# Mutational analysis of a minibinder against a DUF4286 family protein

The target was a DUF4286 family protein from Myxococcia.

Target sequence: MERGVMLVLSNATDASRLEEFNRWYDEIHVHEVLEVPGVVAATRYELDEDQMMPGDDGFGRRFLVVYELESEDLRSVRDAIRATSGQRSHSDLLELDPLPALAIFRRLGPRVEG

Starting binder: NNSPVSEEIRSELVRKVMRFKREKKPTAKEFKSHALQVAADLSMQNGLSNAQAAQLRALARAVHFREFGQ

Predicted starting complex, target first:
Amino acid sequence: MERGVMLVLSNATDASRLEEFNRWYDEIHVHEVLEVPGVVAATRYELDEDQMMPGDDGFGRRFLVVYELESEDLRSVRDAIRATSGQRSHSDLLELDPLPALAIFRRLGPRVEG
Amino acid sequence: NNSPVSEEIRSELVRKVMRFKREKKPTAKEFKSHALQVAADLSMQNGLSNAQAAQLRALARAVHFREFGQ
């Protein structure tokens, strides 16, 4: 069993409609991604106003979702997400120029708690 | 990888967005949003690099300008 996360950093196209953007994301979009076999959980975050260094800006994106991945082969999850990209709902509130920043990380070891 | 995106993929983008224009009769803003979505979907579906995805976004912007800019 392979485990990892997919991080997606994104922006809304319209700062005056952030509530609508987040509602679409929370109520529709994340659930559609969770339907892909191997995507098992999602947690959404917003860039905090207080960063470690003045001027840090989340790589130019304000929102983060962390999808937890679990599969016999994480490549199959990636391929399924790619293949179904056009089948999920669209929102003109998601900035696609530039695209969201996306990365998949394979888990190195067990979760450590404090 | 900044290799040119294949003519097949570029043509697919144009066909999809022009079909959308004919069938839904969108405003300029709705068309641009849809064209960028098609570019994103084709980039994902075809495993394109970030540089190649930018080529499709540039094509989407060019088609939008052609159809609504002047």

All structures and binding effects described here were computed, and none is an experimental observation.

## 1. Q45N/G47T

The starting design was the first incumbent, the best design so far. Its Gln45, in helix 2, grazed target Arg82, Ala83 and Gly86, while its loop residue Gly47 grazed Arg82. Mutating both was predicted to destabilize the complex severely. The mutant could not be placed reliably, so neither mutation could be singled out.

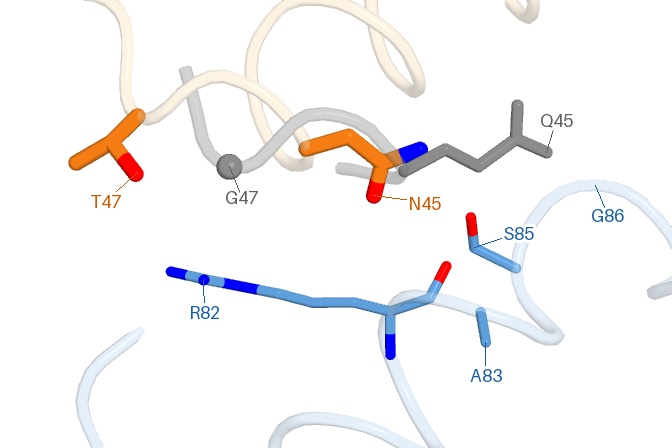
Q45N/G47T near target Arg82, Ala83, Ser85 and Gly86, with old side chains gray, new ones orange and target residues blue. The close-ups each come from a single predicted structure, whose polar contacts are dashed; the text follows the consensus of the predictions, so the two can differ.

## 2. Q37H

Binder Gln37, in helix 2, hydrogen-bonded to target His90 and rested against His90 and Leu96. With histidine there, predicted affinity hardly moved. The ring kept the packing without the hydrogen bond, suggesting that the bond was dispensable. Binder Asp41 also lost contact with target Gly86.

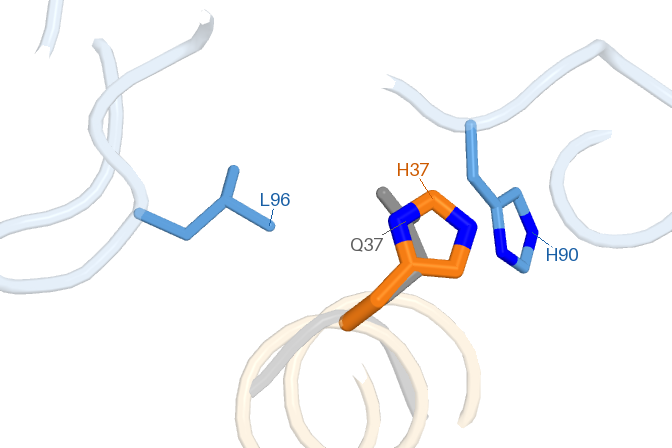
Q37H with target His90 and Leu96.

## 3. A40V/R57K

Binder Ala40, in helix 2, lightly touched target Leu96 and Leu99; Arg57, in helix 3, lay against Asp97 and Leu99 and formed a salt bridge with Asp97. Predicted affinity fell sharply for this mutant, which had no dependable binding mode. Lysine preserved the charge, but valine branches at its β-carbon and may have fitted poorly.

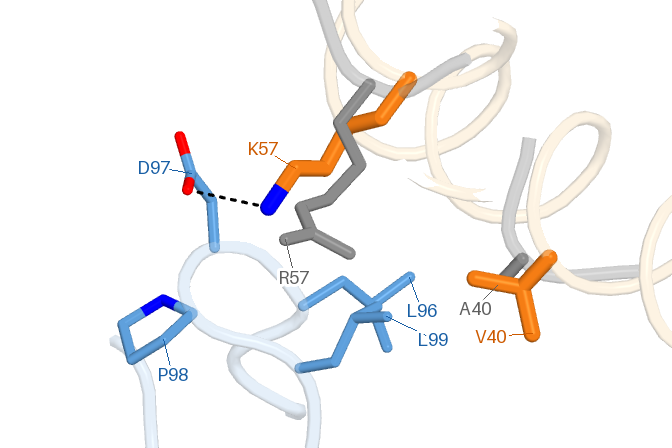
A40V/R57K beside target Leu96, Asp97, Pro98 and Leu99.

## 4. Q45E/G47Q

These mutations replaced binder Gln45 and Gly47, both marginal neighbors of target Arg82. The pair was predicted to destabilize the complex greatly. Glu45 retained the faint contacts and Gln47 now leaned on Arg82, so the contacts did not explain the loss.

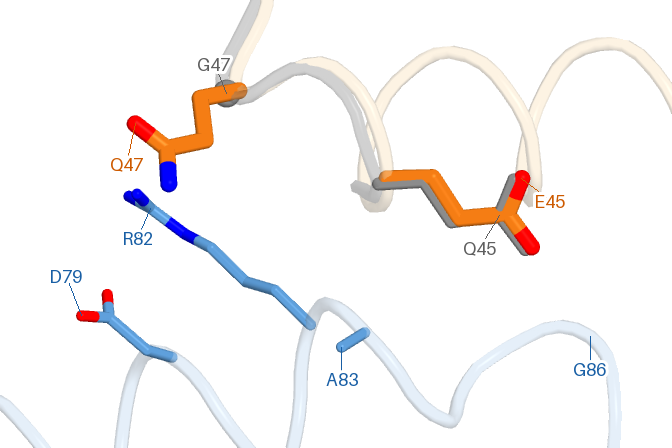
Q45E/G47Q near target Asp79, Arg82, Ala83 and Gly86.

## 5. A40Q/A53S

Binder Ala40 and Ala53, the latter in helix 3, both brushed target Leu99, and Ala40 also brushed Leu96. Their replacement brought a steep fall in predicted affinity and left the binder's position uncertain. Polar groups may have been unwelcome beside these leucines.

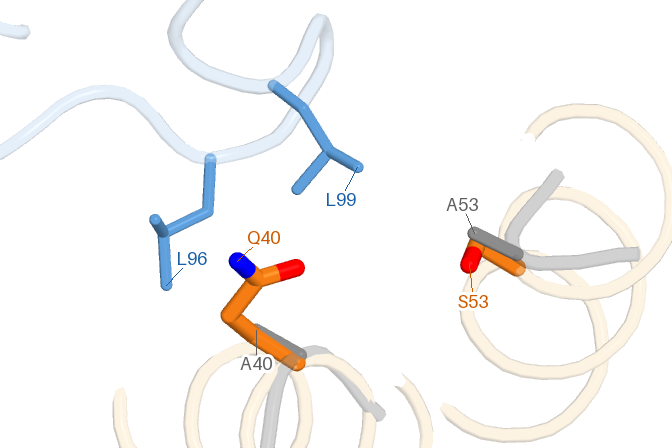
A40Q/A53S with target Leu96 and Leu99.

## 6. D41L/R61E

Binder Asp41, in helix 2, hydrogen-bonded to target Ser85 and contacted Gly86, while binder Arg61, in helix 3, formed a salt bridge with target Asp97. The mutant was predicted to destabilize the complex severely, and no credible pose emerged. Repulsion between Glu61 and Asp97 was a plausible cause.

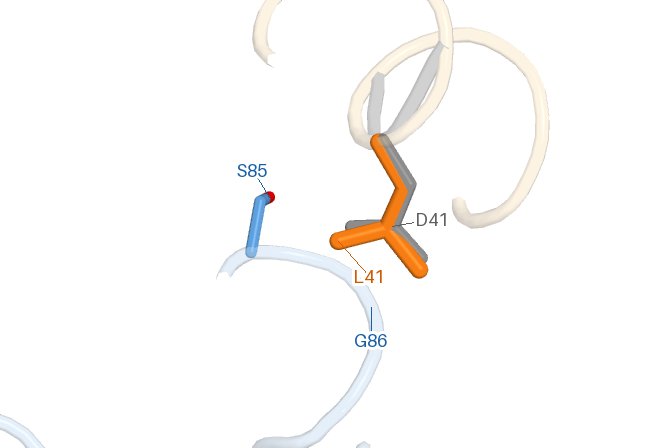
D41L, overlaid on the earlier design's pose, with target Ser85 and Gly86.

## 7. Q45R/R61E

Here the lightly engaged binder Gln45 was mutated along with binder Arg61, the partner of target Asp97. Predicted affinity fell a long way, again without a reliable pose. The charge reversal shared with mutant 6 was the likely culprit, although it was never tested alone.

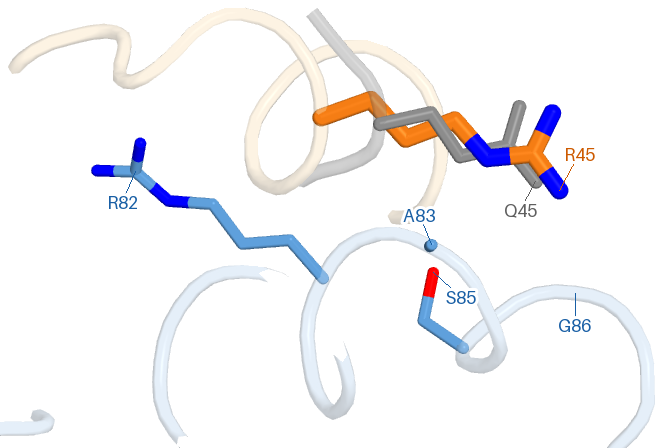
Q45R near target Arg82, Ala83, Ser85 and Gly86.

## 8. R10K/Q37H

Binder Arg10, in helix 1, had no lasting target contact, whereas Gln37 met target His90 and Leu96. Predicted affinity stayed about level. Lys10 remained uninvolved, and His37 preserved the packing, which apparently sufficed even though binder Asp41 lost its hydrogen bond to target Ser85.

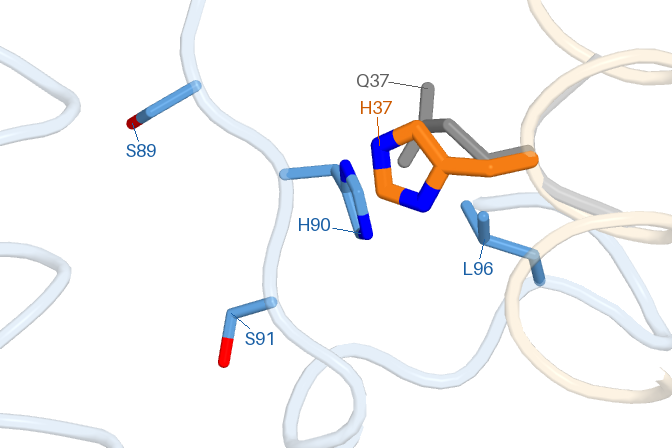
Q37H among target Ser89, His90, Ser91 and Leu96.

## 9. L36F/Q37N

In helix 2, binder Leu36 lay against target Asp97, and Gln37 bonded to His90. Together, the mutations were predicted to leave stability essentially unchanged. Phe36 kept the Asp97 contact, while Asn37 still met His90 and Leu96 but bonded to the Ser91 backbone instead, perhaps an even exchange.

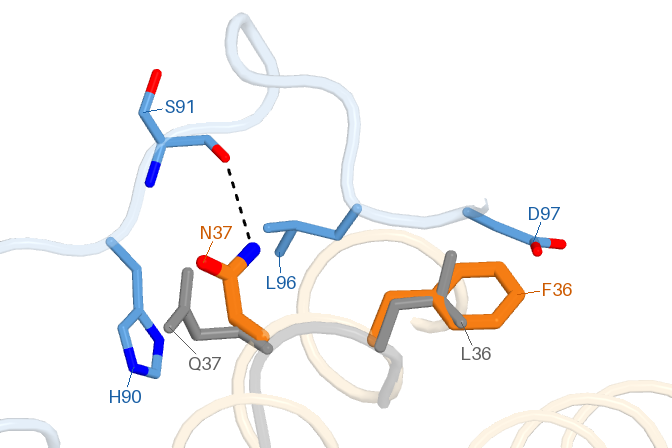
L36F/Q37N with target His90, Ser91, Leu96 and Asp97.

## 10. R57I

Binder Arg57, which contacted target Leu99 and paired its charge with Asp97, became isoleucine. This mutation was predicted to stabilize the complex, and the mutant became the incumbent. Ile57 contacted both residues without the salt bridge, and binder Leu36 gained contact with target Leu96. Nonpolar packing on this leucine-bearing loop was probably worth more than the ion pair.

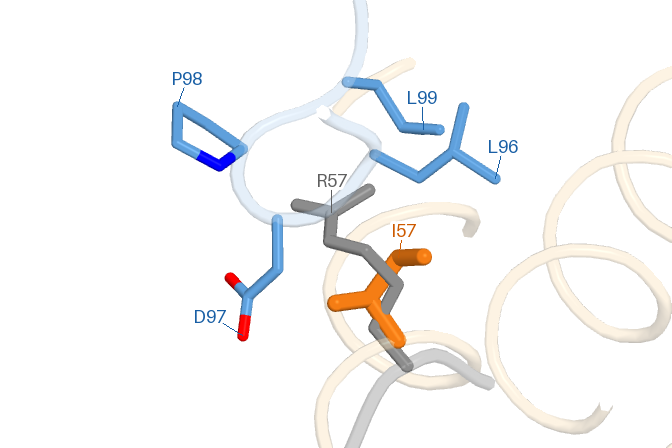
R57I against target Leu96, Asp97, Pro98 and Leu99.

## 11. A40I

In the new incumbent, binder Ala40 sat against target Leu96. Substituting isoleucine made predicted affinity fall sharply, although Ile40 reached both Leu96 and Leu99. Like the valine of mutant 3, it is β-branched, a shape that may have strained the helix or crowded the interface.

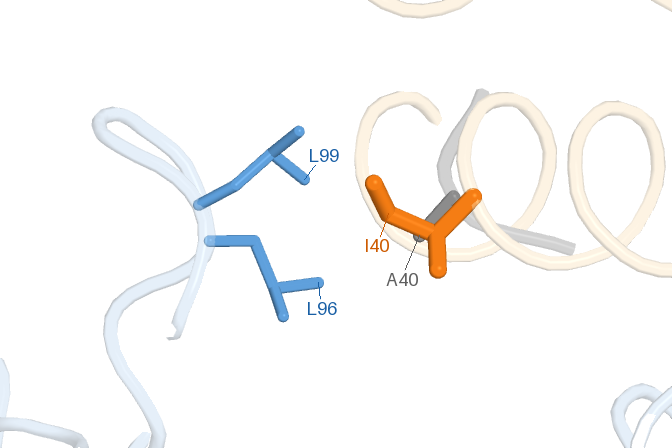
A40I with target Leu96 and Leu99.

## 12. Q37H

Binder Gln37, now modelled as simply resting on target His90 and Leu96, was changed to histidine in the R57I background. No appreciable change in stability was predicted. His37 added contact with Ser91 and a bond to its backbone, and binder Asp41 bonded to His90. These gains may have merely replaced bonds to water.

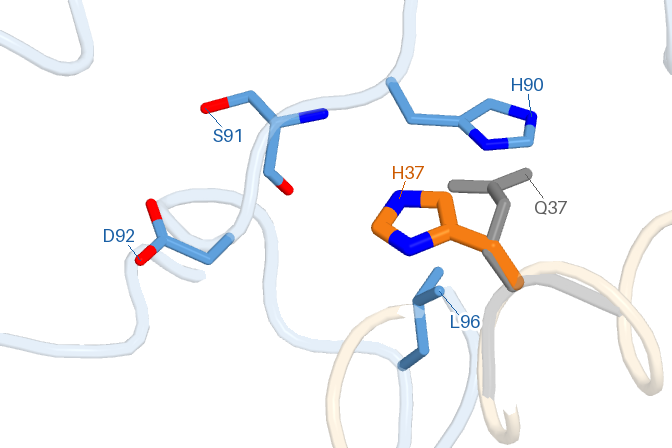
Q37H among target His90, Ser91, Asp92 and Leu96.

## 13. G47Q

Binder Gly47, scarcely in contact with target Arg82, was mutated on its own. Glutamine was predicted to destabilize the complex greatly, despite lying against Arg82 and hydrogen-bonding to it. The binder's loop may need a backbone conformation that favors glycine, which would also account for mutants 1 and 4.

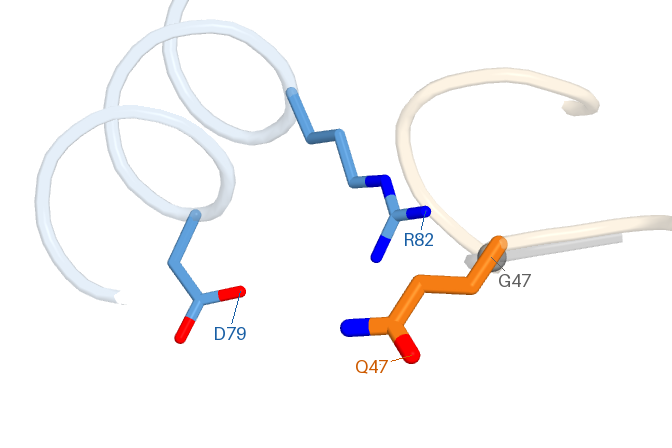
G47Q near target Asp79 and Arg82.

## 14. S33N/D41G

Binder Ser33, in helix 2, skirted target His90 and Asp92, while Asp41 engaged Ser85 and Gly86. Predicted affinity fell for this pair. Asn33 contacted and hydrogen-bonded to Asp92, but Gly41 only grazed Ser85. Losing that side chain, and placing glycine within a helix, probably outweighed the new bond.

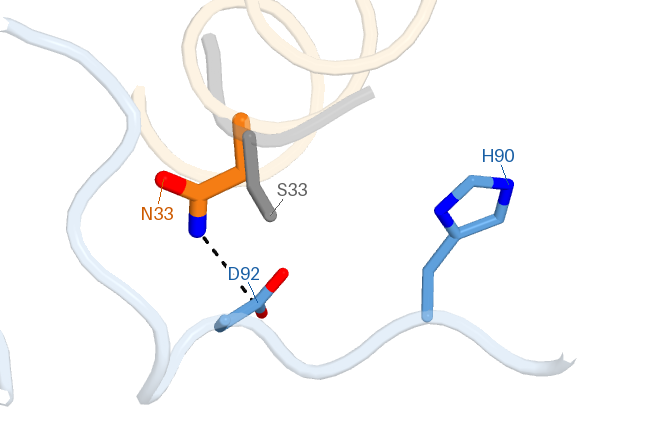
S33N with target His90 and Asp92.

## 15. A40M

Binder Ala40, adjoining target Leu96, became methionine. Predicted affinity held steady. Met40 touched Leu96 and Leu99, and binder Asp41 gained a bond to target His90. Size alone therefore seemed not to be the obstacle at position 40, since a flexible nonpolar chain without β-branching was accommodated.

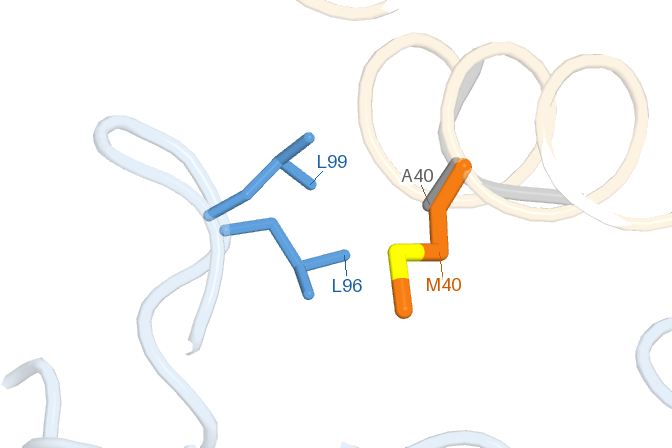
A40M with target Leu96 and Leu99.

## 16. N50Y/A53G

In helix 3, binder Asn50 had no persistent target contact, and Ala53 brushed target Leu99. Predicted affinity rose, and both mutations joined R57I in the incumbent. Tyr50 lay against Leu99 and hydrogen-bonded to its backbone and to the target's Arg61, while Gly53 remained marginal. Tyrosine's long ring and hydroxyl offered a likely explanation, but its effect was not separated from the glycine's.

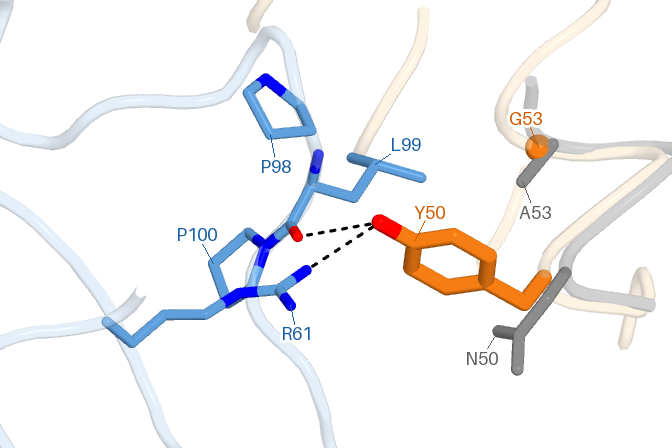
N50Y/A53G near target Arg61, Pro98, Leu99 and Pro100.

## 17. Q37M/D41L

Binder Gln37 and Asp41, hydrogen-bonded to target His90 and Ser85 respectively, were made nonpolar. The complex was predicted to be about as stable as before. Both bonds disappeared, but Met37 lay against His90 and Leu41 against Ser85 and Gly86, so packing apparently compensated. This tolerance further implicated R61E in mutant 6.

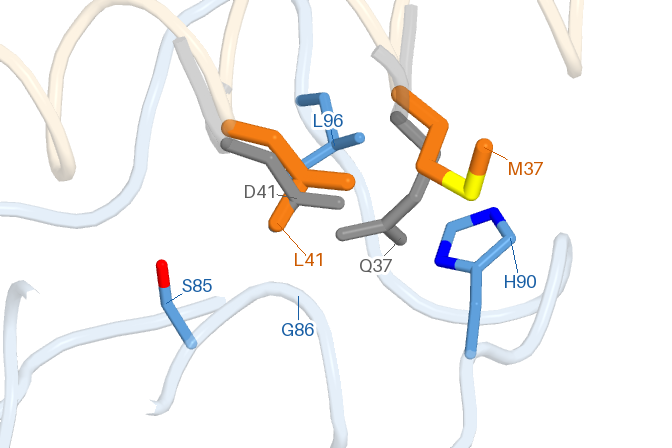
Q37M/D41L with target Ser85, Gly86, His90 and Leu96.

## 18. S33N/A54Q

Binder Ser33 now hydrogen-bonded to target His90, and Ala54, in helix 3, just reached Leu99. These mutations were predicted to stabilize the complex, and both entered the incumbent. Asn33 contacted and bonded to Asp92, while Gln54 lay along Pro98 and Leu99 and bonded to the Leu99 backbone. Either amide, or both, could have supplied the gain.

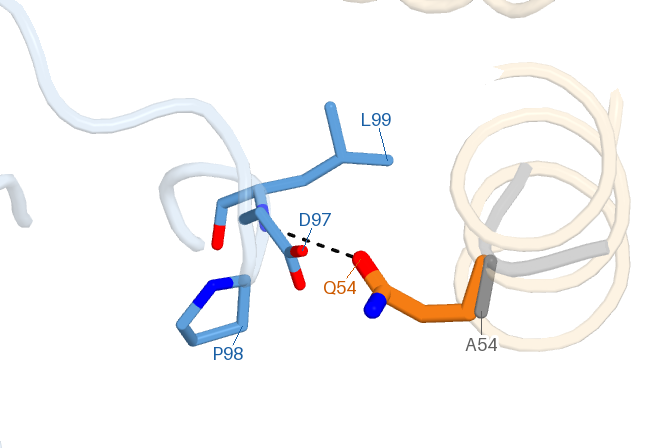
A54Q beside target Asp97, Pro98 and Leu99.

## 19. N33D/M44E

Binder Asn33 bonded to target Asp92, and Met44, in helix 2, rested on Arg82 and Ser85. Making both acidic caused predicted affinity to fall steeply, with no trustworthy pose. Asp33 may have repelled Asp92, and Glu44 may have sacrificed methionine's nonpolar packing despite the nearby arginine.

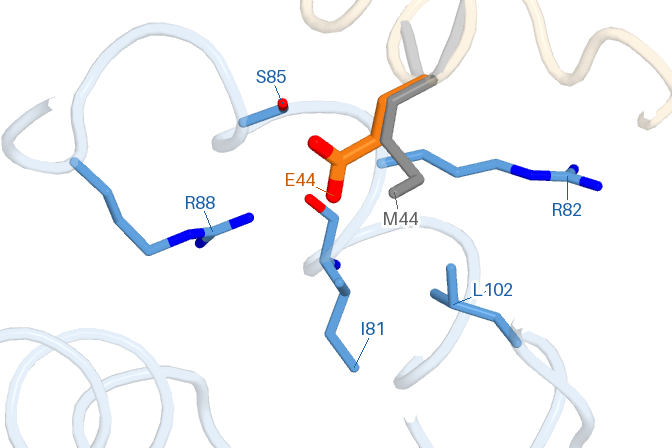
M44E, overlaid on the earlier design's pose, with target Ile81, Arg82, Ser85, Arg88 and Leu102.

## The final design and what the target favors

Mutant 18 was the best design overall, carrying S33N/N50Y/A53G/A54Q/R57I. Its interface was modelled with confidence, and its predicted affinity was far above that of the starting design.

Final binder: NNSPVSEEIRSELVRKVMRFKREKKPTAKEFKNHALQVAADLSMQNGLSYAQGQQLIALARAVHFREFGQ

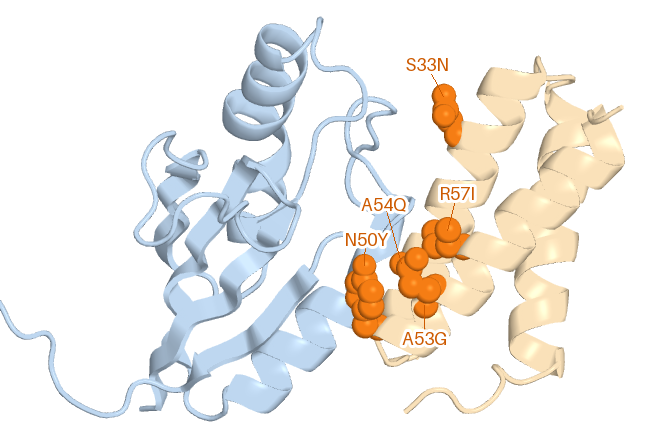
The final complex, with the target pale blue, the binder pale orange and side chains that differ from the start shown as orange spheres.

The predictions favored close coverage of the target loop from Leu96 to Leu99 by binder helix 3. This meant a nonpolar isoleucine at 57, side chains that both pack and bond to the loop's backbone at 50 and 54 (tyrosine and glutamine), and arginine at 61 opposite target Asp97. Only the isoleucine's benefit was isolated.

On binder helix 2, the predictions favored asparagine at 33 facing target Asp92, leucine or phenylalanine at 36, alanine or methionine at 40 beside Leu96, and methionine at 44 against Arg82 and Ser85. Positions 37 and 41 accepted polar or nonpolar side chains that maintained packing on target His90 and Ser85–Gly86, respectively.

The clearest changes to avoid were glutamine in place of binder Gly47 and isoleucine at 40, each predicted to weaken binding greatly despite added contacts. Paired mutations also argued, less directly, against threonine at 47, valine or glutamine at 40, glycine at 41, and acidic residues at binder positions 33, 44 and 61.